A binder at this site on the DUF86 domain-containing protein from Actinomycetes faced a mixed chemical problem. Across several helices and an adjoining loop, greasy side chains lay beside aspartates and arginines, so covering the nonpolar surface also meant accommodating charged groups that are costly to strip of water.

The target sequence: MTDDARVSRVLDDVKQFARTAERIVGRGREAFVDPDDDIVRRAGRSVIIDVSAAVDRLPDDFRARFPDVPWRDIRDTRNYVAHQYDGVRDDLIWSTLTSHLPALVRRLCDS

The starting binder, a nanobody: EVQLVESGGGVVQPGGSLRLSCVASRIVWGPLKMAWYRQTPGNQRDWLATISISGSTNYADSVKGRFTVSRDNAKNTVYLQMNSLRPEDTALYYCRDLSNDYWGQGTLVTVSS

All structures and changes in binding described here were computed, and none was measured. Numbering runs sequentially along each chain, without an antibody scheme.

In the starting model, W29 of the binder's CDR1 loop lay among target residues including I74, L101 and L104, and hydrogen-bonded to target T77. From CDR3, S99 and N100 bonded to target D73, and Y102 to the backbone of target P67. Each variant was made from the best design so far, called the template, and compared with it.

Introducing V28P/G30Q/Y102E gave a decline in predicted binding. V28 had made a backbone hydrogen bond to target H100, G30 had skimmed target Y80 and T96, and Y102 had held the target loop. Proline has no backbone NH to donate and glutamate lacks tyrosine's ring, but without a reliable model of the complex, the cause stayed open.

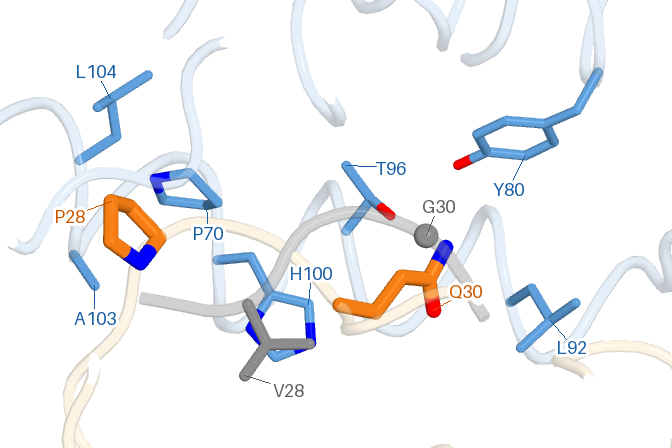
V28P and G30Q laid onto the earlier pose near target Y80, T96 and H100, with old side chains gray, new ones orange and target residues blue. Dashes in these pictures mark polar contacts in a single prediction; the text goes by what most predictions agree on, which may be fewer bonds.

The binder was next altered by I27P/S99K/Y102R, and its predicted grip loosened sharply. I27 in CDR1 had rested against target P70, A103 and R107, while the other two residues supplied hydrogen bonds. Positive charges might seem suited to target D73 and D68, yet no dependable pose emerged.

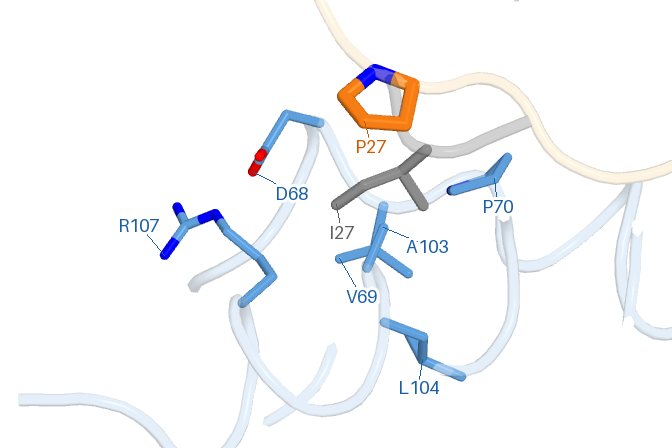
I27P near target P70, A103 and R107.

As I read it, S54D/S99T/N100S was a large gain for predicted binding, and it became the template. T99 packed against target R72 and D73 in place of serine's hydrogen bond. S100 kept asparagine's contacts with target P70 and D73 and added a bond to the D73 backbone. In CDR2, D54 just reached target V88 and R89. The unchanged binder residue L32 also gained a backbone bond to target D73 and packing on D73 and D76, though CDR1 lost some other contacts. The shorter side chain at 100 may have let the loops settle closer, but the three substitutions shared the credit.

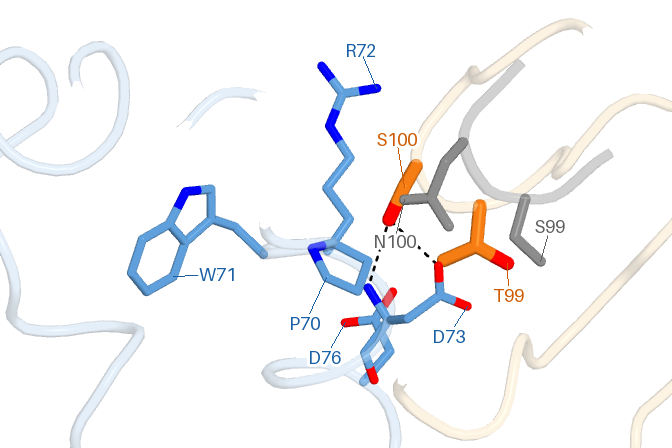
N100S and S99T beside target P70, R72 and D73.

Swapping in I27A/L32W/T99Y left a much weaker predicted binder, with no trustworthy pose. I27 now only grazed target A103, but L32 lay against target D73, D76, T77 and Y80, and T99 against R72 and D73. Two large rings may have been too much for that stretch of helix.

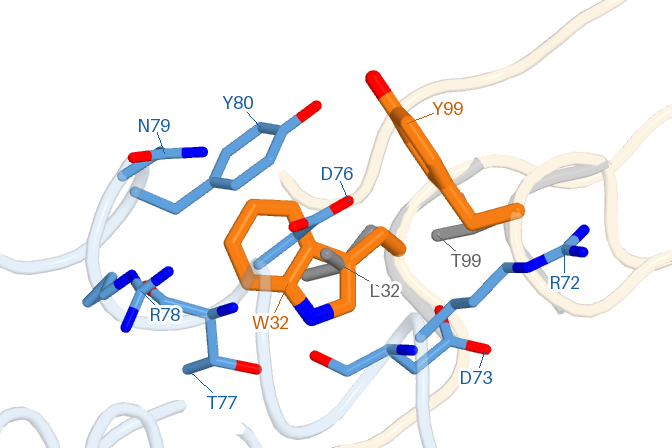
L32W and T99Y laid onto the earlier pose, near target R72, D73, D76 and Y80.

What S52T/D54S/T99S did to predicted binding was reduce it greatly. S52 in CDR2 had made no lasting contact, and the other two substitutions restored the starting serines, removing a charge near target R89 and a methyl group near R72 and D73. The complex could not be placed with confidence. This hinted that S100 alone did not account for the earlier gain, although S52T clouded the comparison.

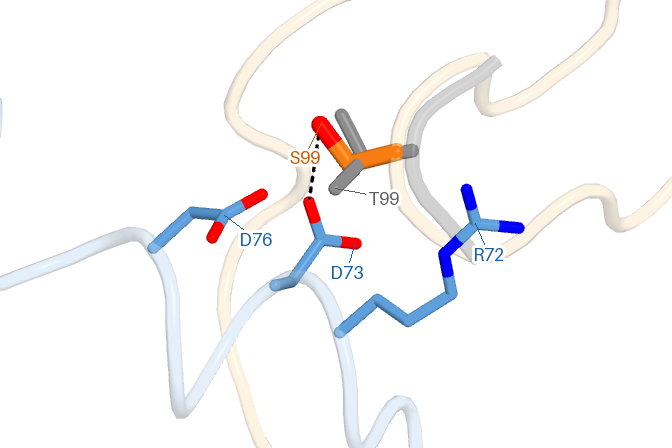
T99S beside target R72, D73 and D76.

With I27V/I53L/Y102N came a steep decline in predicted binding and no settled pose. The first two were modest changes of shape, at I27 near target A103 and at I53, which packed on target Y80 and L92. Asparagine was a bigger departure, probably too short to copy Y102, which now bonded to the backbone of target P67 and V69 and leaned on P70.

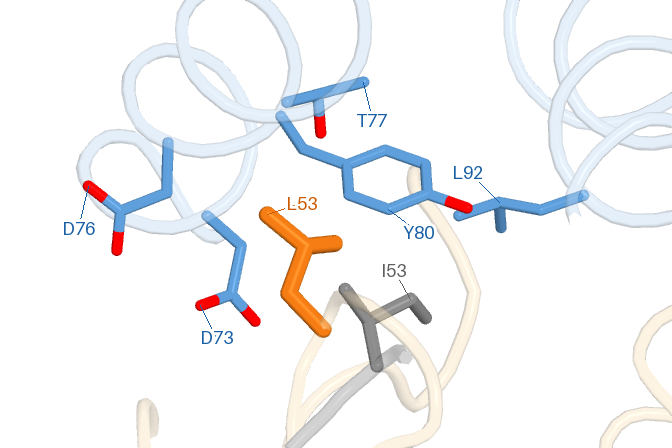
I53L near target Y80 and L92.

The binder was then changed by P31R alone, and its modelled hold weakened drastically. P31 had hardly touched target D73, so lost contacts did not explain why the pose became uncertain. Arginine might have paired with that aspartate, but I suspect proline's rigid ring mattered more, by shaping CDR1 between W29 and L32.

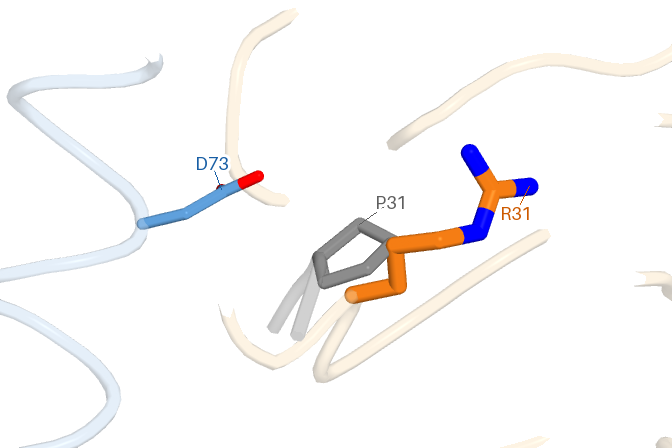
P31R beside target D73.

To my eye, L32F/T99V/D101E was a heavy loss for predicted binding. Phenylalanine enlarged the residue facing target D73 through Y80, valine replaced threonine's hydroxyl with a methyl beside target R72 and D73, and glutamate lengthened a CDR3 residue that had only brushed R72. No reliable pose showed which mattered.

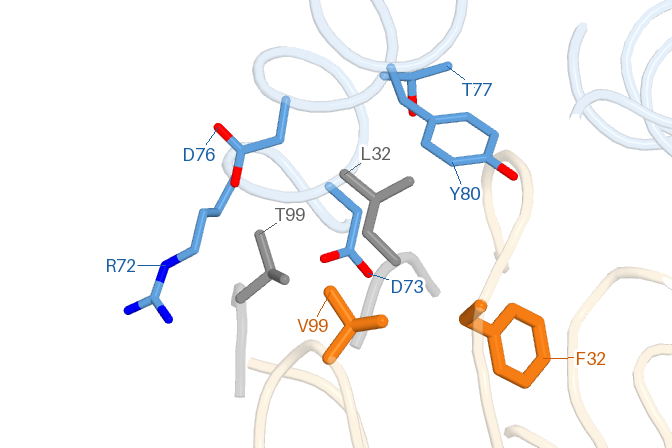
L32F and T99V near target R72, D73, D76 and Y80.

Putting in I27L/L32E/D54Y made for a far weaker binder in the prediction, again without a credible pose. I27 and D54 had made only faint contacts, with target A103 and with V88 and R89. E32, however, brought a negative charge to where leucine had touched target D73 and D76, so repulsion was a plausible contributor.

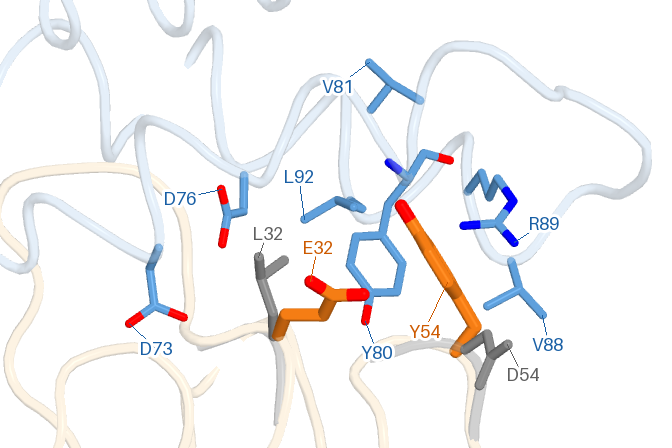
L32E and D54Y laid onto the earlier pose, near target D73, D76, Y80 and R89.

The effect of Y102V on computed binding was a large reduction. Tyrosine had bonded to the backbone of target P67 and V69 and packed on P70, whereas valine kept no stable contact. The binder shifted, and despite some new CDR1 packing, its L32 lost the backbone bond to target D73. This lone substitution suggested that tyrosine's reach and hydroxyl helped position the whole interface.

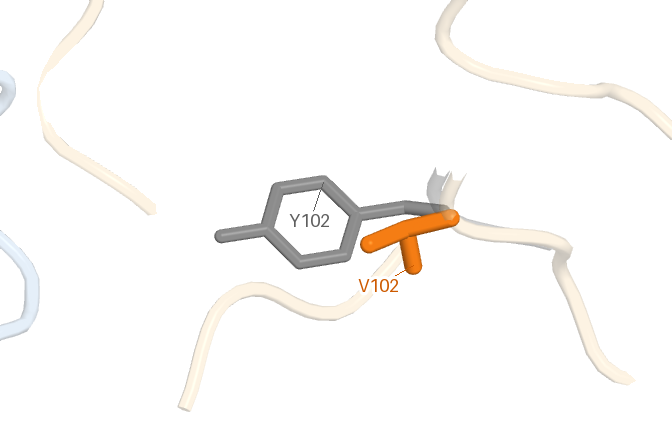
Y102V, with the old binder laid onto the new pose and no target residue close enough to draw.

Introducing L32Y/K33Y/Y102S brought a sharp drop in predicted binding and no convincing pose. It put neighboring rings into CDR1, where L32 had fitted against the target helix and K33 had grazed target D73. Serine kept a hydroxyl at 102, but presumably could not carry it as far as the target loop.

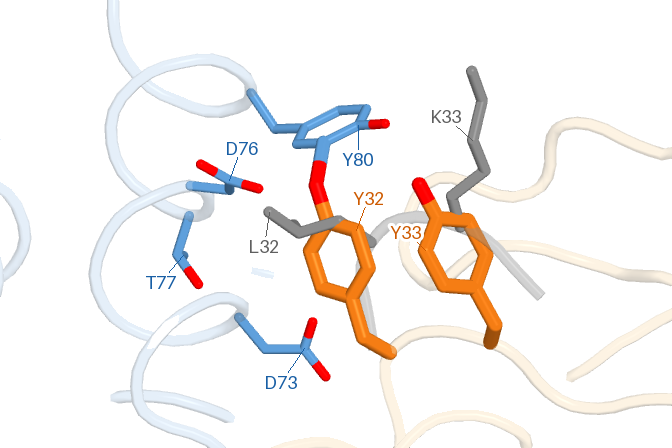
L32Y and K33Y near target D73, D76, T77 and Y80.

Altered by R26L/L32F/S100M, the binder had a much looser predicted grip. In CDR1, L26 gave up arginine's salt bridge to target D68, along with its proximity to the like charge of R107. F32 still touched target D73, D76 and Y80 but lost T77 and the backbone bond to D73. M100 packed on target D68 and P70 without serine's bonds to D73. The pose moved, and the new contacts apparently did not repay the lost ones.

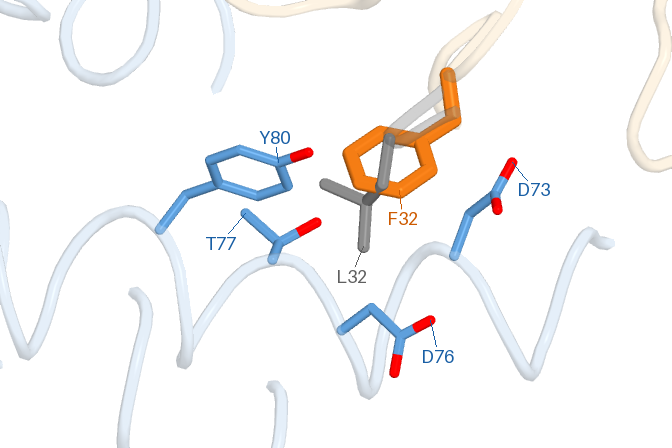
L32F against target D73, D76, T77 and Y80.

The way I see it, G30I was a gain for predicted binding, and it was carried forward. Glycine had barely reached target D73 and H100, while isoleucine packed against H100. Binder I27 regained contact with target P70, and binder R26 lost both its salt bridge to target D68 and its closeness to R107. The benefit belonged to this one substitution, probably through added nonpolar contact, and perhaps through a stiffer loop.

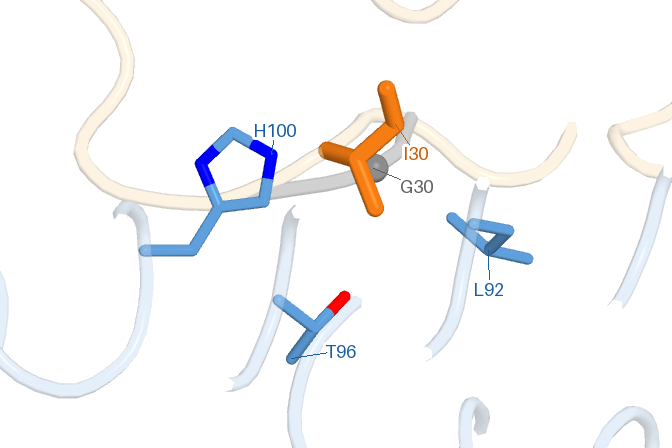
G30I near target L92, T96 and H100.

Swapping in I30T/L32G/D54L left the binder far weaker by prediction, its pose unresolved. Threonine offered target H100 less nonpolar surface, glycine removed the side chain that had covered target D73, D76, T77 and Y80, and leucine erased the charge near target R89. Together they likely stripped away too much complementarity.

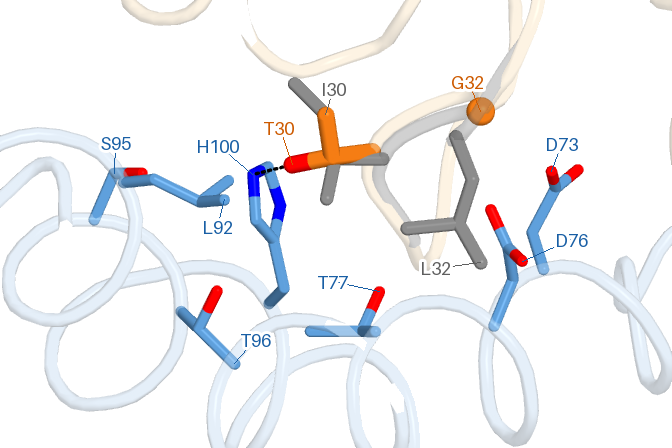
I30T and L32G near target D73, D76, T77 and H100.

What V28Y/D54E/S100D did to predicted binding was essentially nothing, so the template stayed. Y28 kept valine's packing on target A103, L104 and R107 and added D68 and V69, but lost a backbone bond to D68. E54 lay on target Y80 and G87 instead of near R89. D100 bonded to the backbone of target W71, R72 and D73, at the price of sitting near D73's negative charge. Gains and costs may have cancelled.

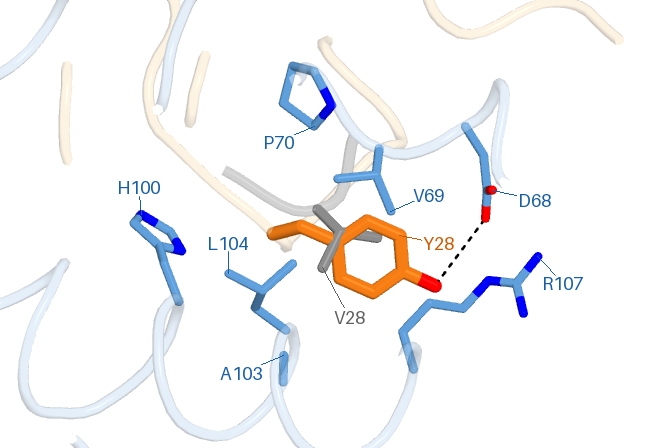
V28Y near target D68, V69, A103, L104 and R107.

The P31K/L32F/S100M variant showed a decline in predicted binding. K31 formed a salt bridge with target D73, which proline had scarcely touched. F32 kept leucine's packing but lost its backbone bond to that aspartate, and M100 traded serine's bonds to it for packing and a backbone bond to target R72. Binder I30 also left target H100. An attractive charge pair was evidently not enough to offset the rest.

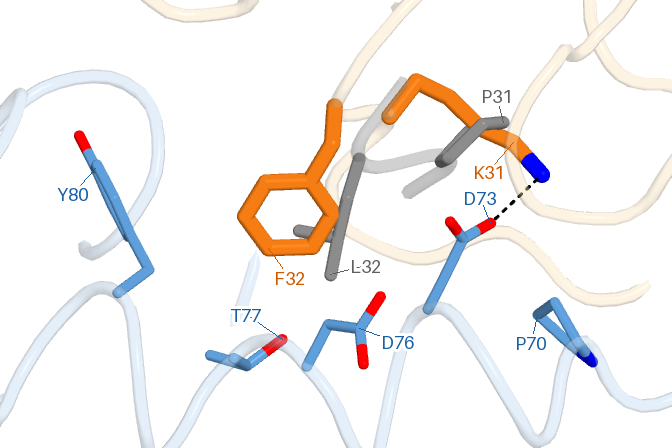
L32F and P31K near target D73, D76 and Y80.

With P31A/D54T/S100M, the modelled grip slackened greatly. A31 touched target D73 as lightly as proline had, and T54 packed on target R89, but M100 retained only the contact with target P70. Binder L32 and Y102 also lost bonds, to target D73 and P67 respectively. Methionine cannot reproduce serine's side-chain hydrogen bonding, a likely cost, though losing proline may also have counted.

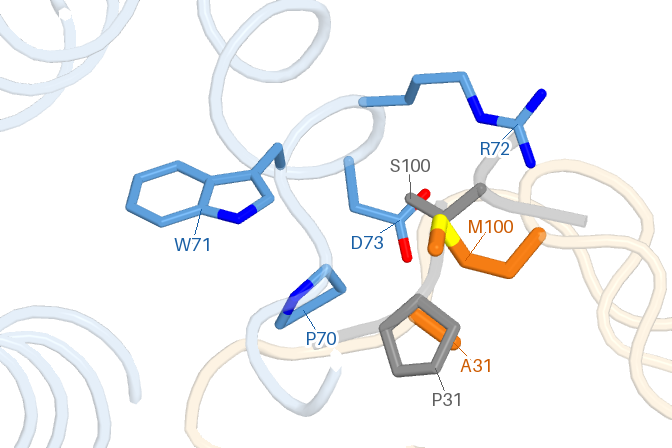
S100M and P31A near target P70, R72 and D73.

I count S52E/I53V/L98I as a gain for predicted binding, and it became the template. Where serine had just grazed target Y80, E52 packed against it and made a hydrogen bond. The smaller V53 preserved contact with target Y80 and L92, and position 98 in CDR3 had no steady contact before or after. Glutamate reaching the tyrosine hydroxyl was the most obvious explanation, but it was never tested alone.

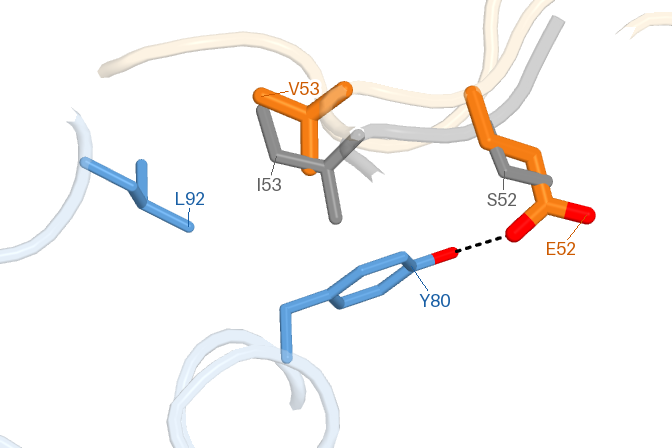
I53V and S52E beside target Y80 and L92.

Substituting V28I/K33T/T99D left a weaker predicted binder. I28 extended valine's packing from target V69 to A103, L104 and R107, but lost the backbone bond to D68. T33, like lysine, only skimmed target D73 and Y80. D99 gave up threonine's packing and its backbone bond to target R72, and put a negative charge beside target D73 and D76, which probably hurt.

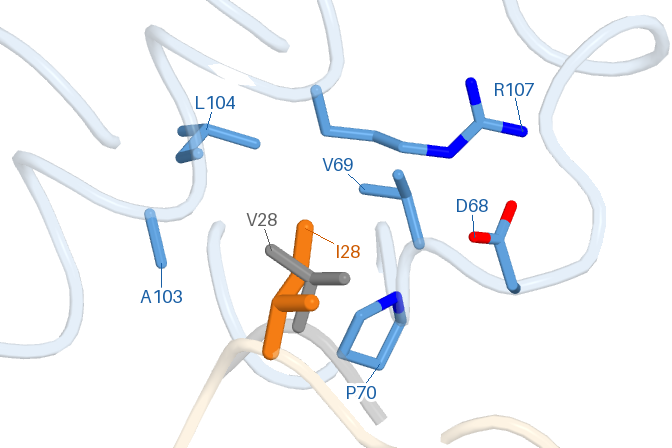
V28I near target D68, V69, A103, L104 and R107.

The best design therefore carried G30I/S52E/I53V/S54D/L98I/S99T/N100S. It had a confidently modelled interface and was predicted to bind far better than the start.

Its sequence: EVQLVESGGGVVQPGGSLRLSCVASRIVWIPLKMAWYRQTPGNQRDWLATIEVDGSTNYADSVKGRFTVSRDNAKNTVYLQMNSLRPEDTALYYCRDITSDYWGQGTLVTVSS

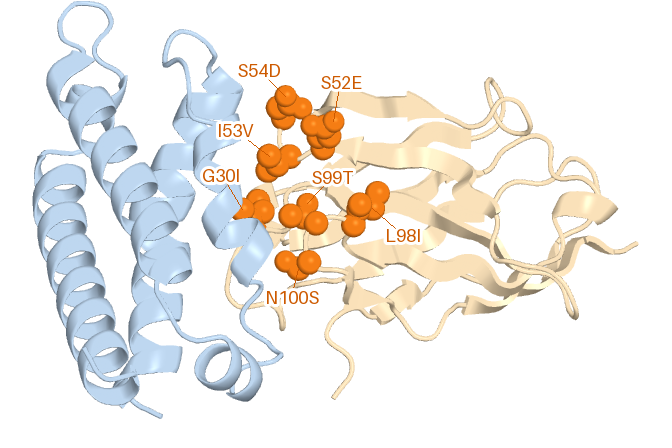
The final complex, with the target pale blue, the binder pale orange and side chains that differ from the start as orange spheres.

The predictions favored a nonpolar CDR1 surrounded by well-placed hydrogen bonds. Binder W29, never substituted, sat among target I74, H100, L101 and L104, with I30 adding packing on H100. Single substitutions gave the firmest support to that isoleucine, to proline at 31 and to tyrosine at 102, which tied CDR3 to the backbone of target P67 and V69.

Evidence from combined substitutions favored a medium aliphatic side chain at binder position 32 and small hydroxyl-bearing ones at 99 and 100, all gathered around target D73. In CDR2, it favored glutamate at 52 for target Y80, a branched nonpolar residue at 53 for Y80 and L92, and aspartate at 54, which ended up in a salt bridge with target R89.

The predictions argued against replacing P31 or Y102 and, less cleanly, against rings or glycine at 32, methionine at 100, and acids at 32 or 99 beside target D73 and D76. Added packing or a new salt bridge did not deliver a predicted gain in the variants that also lost backbone hydrogen bonds to the target.